The target was a nuclease homologue from bacteria of the family Sphingomonadaceae. Its site combined a largely hydrophobic patch of loop and strand with charged residues, some on a helix. The binder was an antibody Fv. All structures here were computed, and every effect on binding was judged from a prediction model's view of the interface, not measured.

Target sequence: MLATLTCLAIALHDVDTLRCASGERIRLAGIGATEMDGRPRSDQPGVAGDPYRQRRQMAETAIGAGIGADGRGTTLWFVAPVRLSCRPVSISYGRVVAWCARPDGRDLSCAAIAADVARRWPRYDPAGRLRACLPRRRS

Starting design: VH: QVQLVQSGAEVKKPGASVKVSCKASGYTFTRSASHWVRQAPGQGLEWMGYIPPGDGDTKYNEKFKGKATMTSDTSASTAYMELSSLRSDDTAVYYCARYIFGPNFKFDYWGQGTTVTVSS VL: DIVMTQSPSTLSASVGDRVTITCKASQSIDGVLAWYQQKPGKAPKLLISDASKLQSGVPSRFSGSGSGTEFTLTISSLQPDDFATYFCQQLLSGTFTFGQGTKLEIK

Numbering is sequential along each chain. Antibody residues are marked VH or VL, and unmarked residues belong to the target.

At the start, VH Y50, VH Y99 and VH F101 gathered around V79, while VH F105, VL V32 and VL L92 lay against P81. Salt bridges joined VH D57 to R56 and VL D30 to R83.

The first variant, VH Y99F/P103I, ranked worse than the start. In CDR-H3, the tyrosine had hydrogen-bonded to the V79 backbone, while the proline had only grazed I10, A21 and W77. Phenylalanine lacks the hydroxyl for that bond, a possible cause, but the model could not place this variant reliably and neither mutation was isolated.

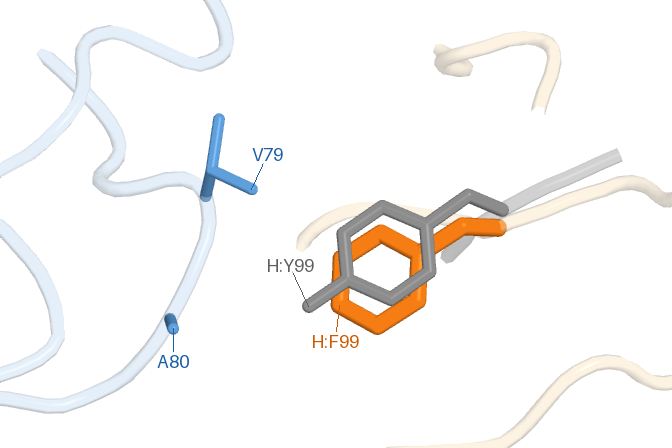
VH Y99F beside V79 and A80, with the old side chain in gray, the new one in orange and target residues in blue. Only one of the repeated predictions is pictured each time, with dashes for its possible hydrogen bonds; a bond that most other predictions lack is treated as absent in the text.

With VH Y99Q, predicted binding was far stronger. Glutamine kept the hydrogen bond to the V79 backbone without the aromatic ring. Its slimmer, flexible side chain may have reached that backbone more comfortably, although the contacts alone did not explain the size of the gain. This became the best design so far.

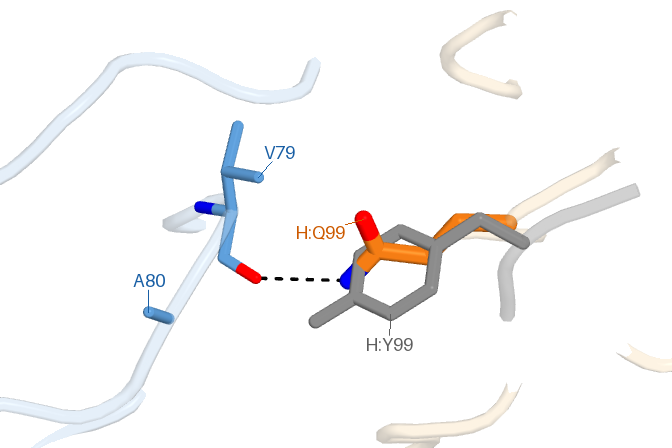
VH Y99Q with target residues V79 and A80.

Adding VH D55S in CDR-H2 left predicted binding essentially unchanged. The aspartate had made a salt bridge and a backbone hydrogen bond with R56, and had also bonded to the G71 backbone. Serine only brushed R56, but new contacts may have compensated: VH A33 bonded to G68, and VH P53 engaged R56 and I67. The mutation was not kept.

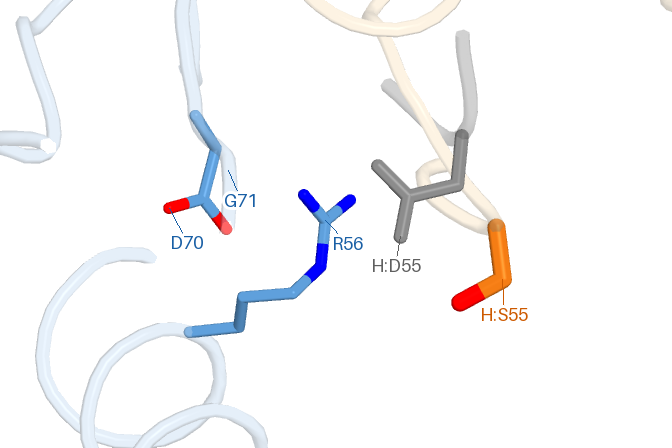
VH D55S with target residues R56, D70 and G71.

The next variant, VH F101H/VL L92F, was favored by the calculation. Histidine stayed against A69 and W77 but gave up the phenylalanine's packing with G68 and V79. In CDR-L3, the new ring reached beyond the leucine's partner, P81, to L8 and R83, plausibly covering more hydrophobic surface.

Elsewhere, VH A33 gained a backbone bond to G68, and VH P53 met I67 and replaced VH D55 in bonding to R56. VH D57 also no longer sat close to the like-charged E60. The credit could not be divided, and both mutations were carried forward.

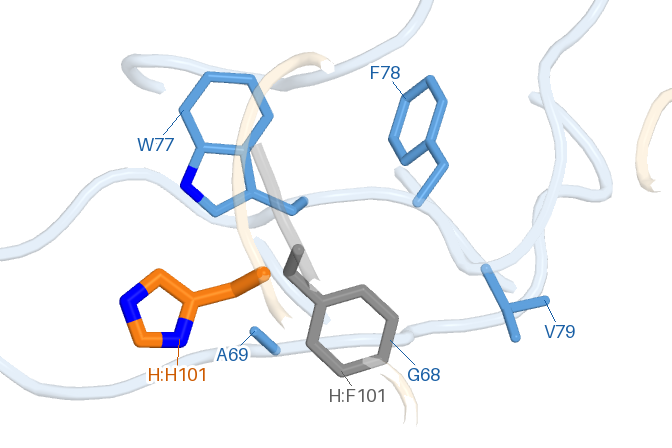
VH F101H among target residues G68, A69, W77, F78 and V79.

VH D55S/D57R ranked about level with this new best design and was set aside. Serine lost the salt bridge that the aspartate now made with R53. Arginine lay against E60 and bonded to its backbone, where its predecessor had made little contact. The loss and gain may have offset each other, or both may have mattered little.

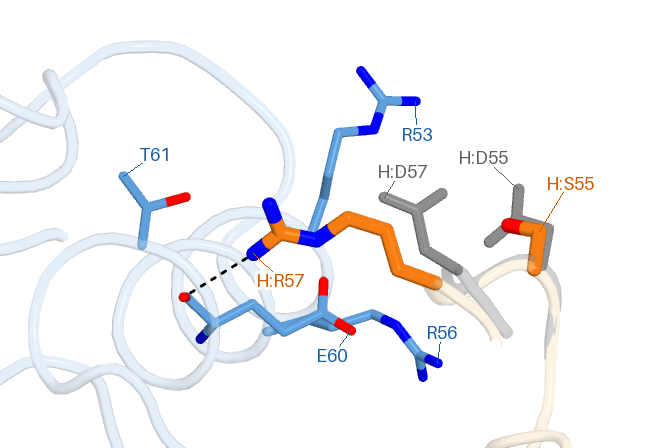
VH D55S/D57R with target residues R53, R56, E60 and T61.

VH P53L/F105L made no appreciable difference to predicted binding. The proline's backbone bond to R56 and its packing along I67, G68 and A69 gave way to a glancing contact with G68. At VH 105, leucine retained P81 but let go of I10, V79 and A80, and VL V32 also came off P81. The contacts did not explain why these losses were tolerated. Neither mutation was kept.

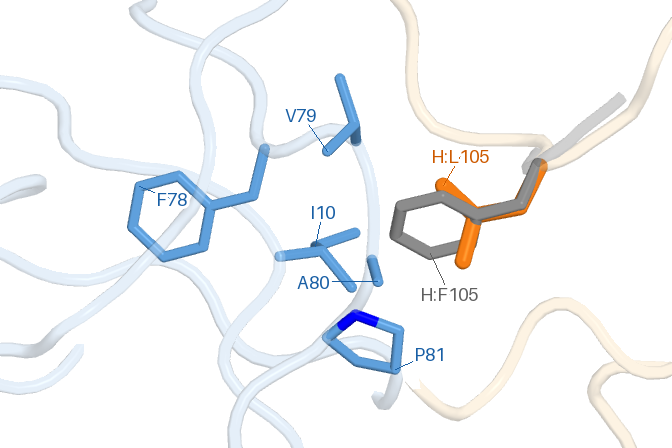
VH F105L with target residues I10, F78, V79, A80 and P81.

By the model, VH R31L/VL L91Y was far less likely to bind. The CDR-H1 arginine had skimmed the target loop around D70, and its replacement gained a backbone-to-backbone bond there. VL 91 remained at the fringe of A80 and P81, but neighboring VL F92 lost its packing against P81. The bulkier tyrosine may have disturbed CDR-L3, though removing the arginine could also have contributed.

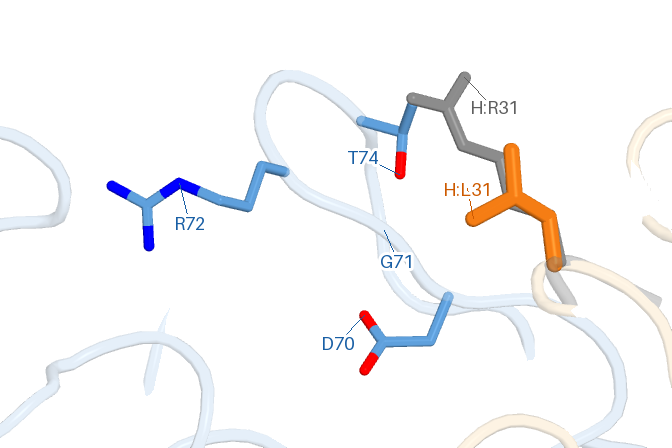
VH R31L with target residues D70, G71, R72 and T74.

VH D55S was then tried alone on the best design so far, and it ranked about the same. The R53 salt bridge was exchanged for a faint contact with R56, this time with nothing gained elsewhere. That suggested the bridge was worth little, as is common for charge pairs exposed to water. The aspartate stayed.

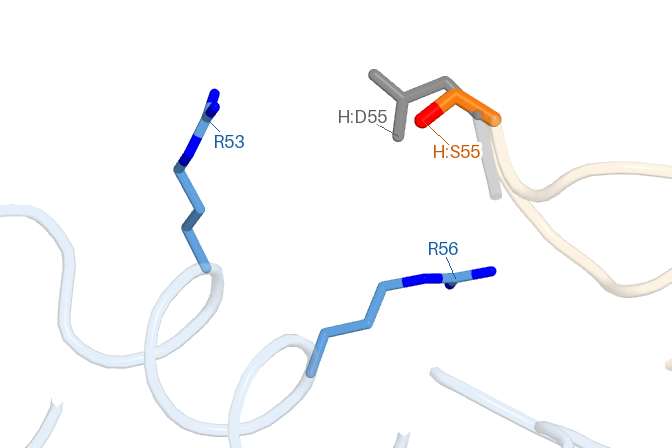
VH D55S with target residues R53 and R56.

Back in CDR-H3, VH Q99L/P103G made predicted binding far weaker. Leucine still rested against V79 but had no polar group to keep the hydrogen bond to its backbone. Glycine gave up the proline's packing with W77 and may have loosened the loop, while VH P53 came away from I67. As in the first variant, losing the V79 bond accompanied a worse result, but VH 103 had changed both times, so the cause remained open.

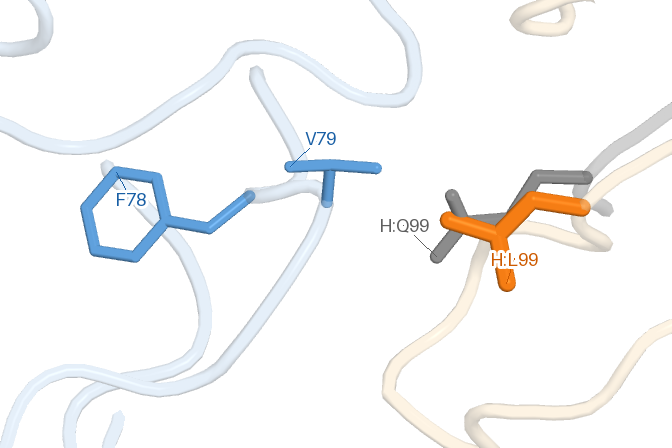
VH Q99L with target residues F78 and V79.

For VH D57R alone, predicted binding was about the same. Arginine, like the aspartate before it, scarcely reached E60, although VH R31 picked up a contact with R72. A positive charge might seem suited to a nearby glutamate, but no salt bridge formed, and the mutation was dropped.

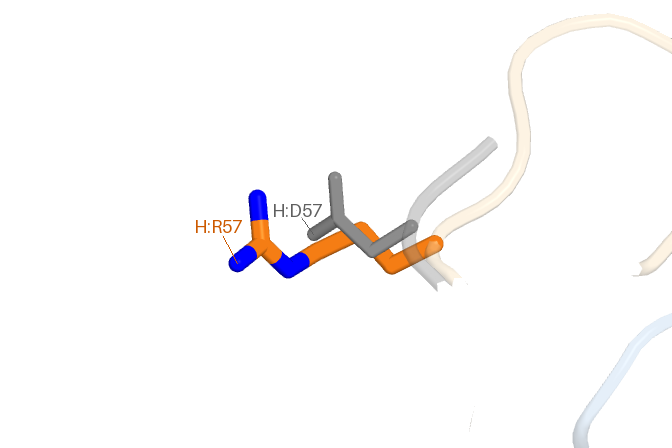
VH D57R, with no target residue close enough to be drawn.

VL L91V reduced predicted binding. Both side chains made only marginal contact with A80 and P81, and the differences appeared on the other chain. VH P53 lost its bond to R56, while VH D57 gained a backbone bond to E60 that brought like charges together. The leucine may therefore have helped position the antibody's loops, which would fit both the smaller valine and the earlier, larger tyrosine appearing in disfavored variants.

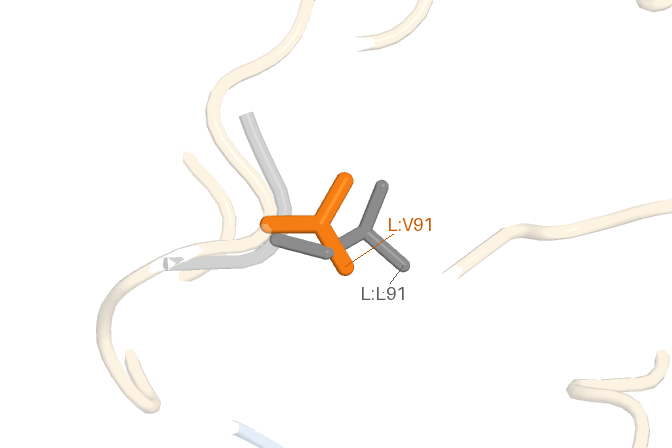
VL L91V, with no target residue near enough to appear.

With VH P53N/VL S28P, predicted binding improved. Asparagine gave up the proline's bond to R56 and its loop packing, only brushing G68. Around it, however, VH T30 gained a backbone-to-backbone bond with D70, VH P52 settled against G68 and VH D55 against R56, while VH H101 left A69.

In CDR-L1, the new proline's backbone bonded to R83, which the serine had hardly touched in the preceding design. Proline restricts backbone motion and may have held this loop in a suitable shape. Neither mutation was tested alone, and both joined the best design so far.

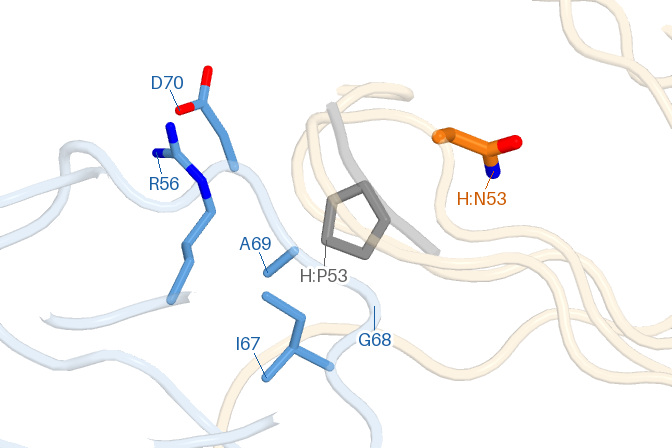
VH P53N with target residues R56, I67, G68, A69 and D70.

VH R31E/F105W was disfavored by the calculation. Tryptophan kept I10, A80 and P81 but lost V79, perhaps because the larger ring fitted less snugly. Glutamate grazed only A69, where arginine had skimmed more of the loop, and its charge may have been a poor match for a loop carrying D70. VH P52 also lost its contact with G68. Either mutation could have been responsible.

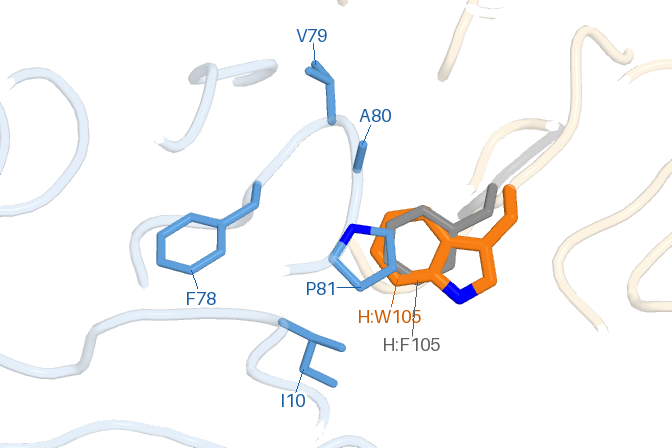
VH F105W with target residues I10, F78, V79, A80 and P81.

VH Y50Q/VL F92S ranked far worse. The CDR-H2 tyrosine had lain against V79, and the CDR-L3 phenylalanine against L8 and R83. Replacing both rings with smaller polar side chains probably removed useful hydrophobic packing, but the model found no dependable placement for this variant, and the two effects could not be separated.

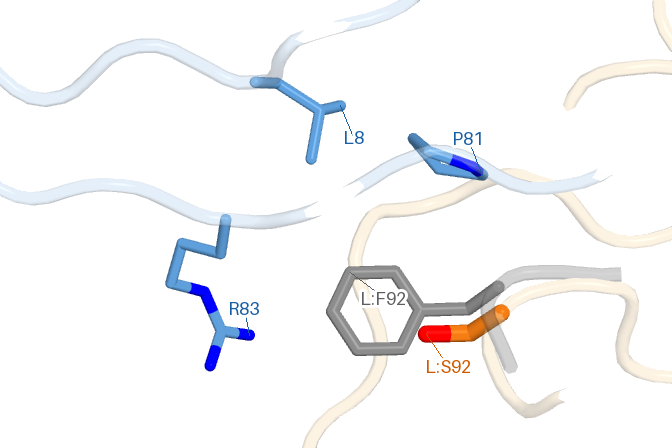
VL F92S laid onto the earlier design's pose, with target residues L8, P81 and R83.

The best design overall carried VH P53N/Y99Q/F101H and VL S28P/L92F. Its predicted binding was far stronger than that of the start, and the model was confident in its interface.

Final design: VH: QVQLVQSGAEVKKPGASVKVSCKASGYTFTRSASHWVRQAPGQGLEWMGYIPNGDGDTKYNEKFKGKATMTSDTSASTAYMELSSLRSDDTAVYYCARQIHGPNFKFDYWGQGTTVTVSS VL: DIVMTQSPSTLSASVGDRVTITCKASQPIDGVLAWYQQKPGKAPKLLISDASKLQSGVPSRFSGSGSGTEFTLTISSLQPDDFATYFCQQLFSGTFTFGQGTKLEIK

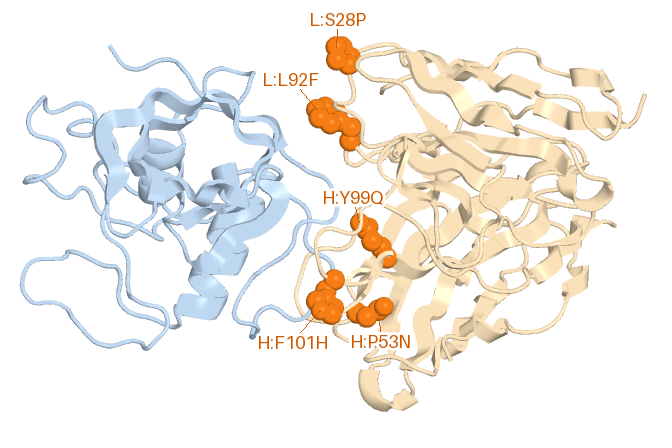
The whole final complex, with the target in pale blue, the binder in pale orange and side chains that differ from the start as orange spheres.

The predictions favored a binder that covered the hydrophobic patch around V79 while offering its backbone a hydrogen bond. Glutamine at VH 99 supplied that bond and was the only improvement traced to a single mutation. Rings provided much of the cover: VH Y50 on V79, VH H101 and VH P103 on W77, VH F105 across I10 and V79 to P81, VL F96 on V79 and A80, and VL F92 on L8 and R83. Leucine was tolerated at VH 105 in one paired variant. Around this core, the CDR-H1 backbone bonded to G68 and D70, while the VL P28 backbone and acidic VL D30 held R83. The charges at VH 55 and VH 57 seemed to matter little.

The calculations argued for keeping leucine at VL 91. With less certainty, because the mutations came in pairs, they also argued against nonpolar side chains at VH 99, replacing VH P103 or VH R31, enlarging VH F105 to tryptophan, and trading the rings at VH 50 and VL 92 for smaller polar residues.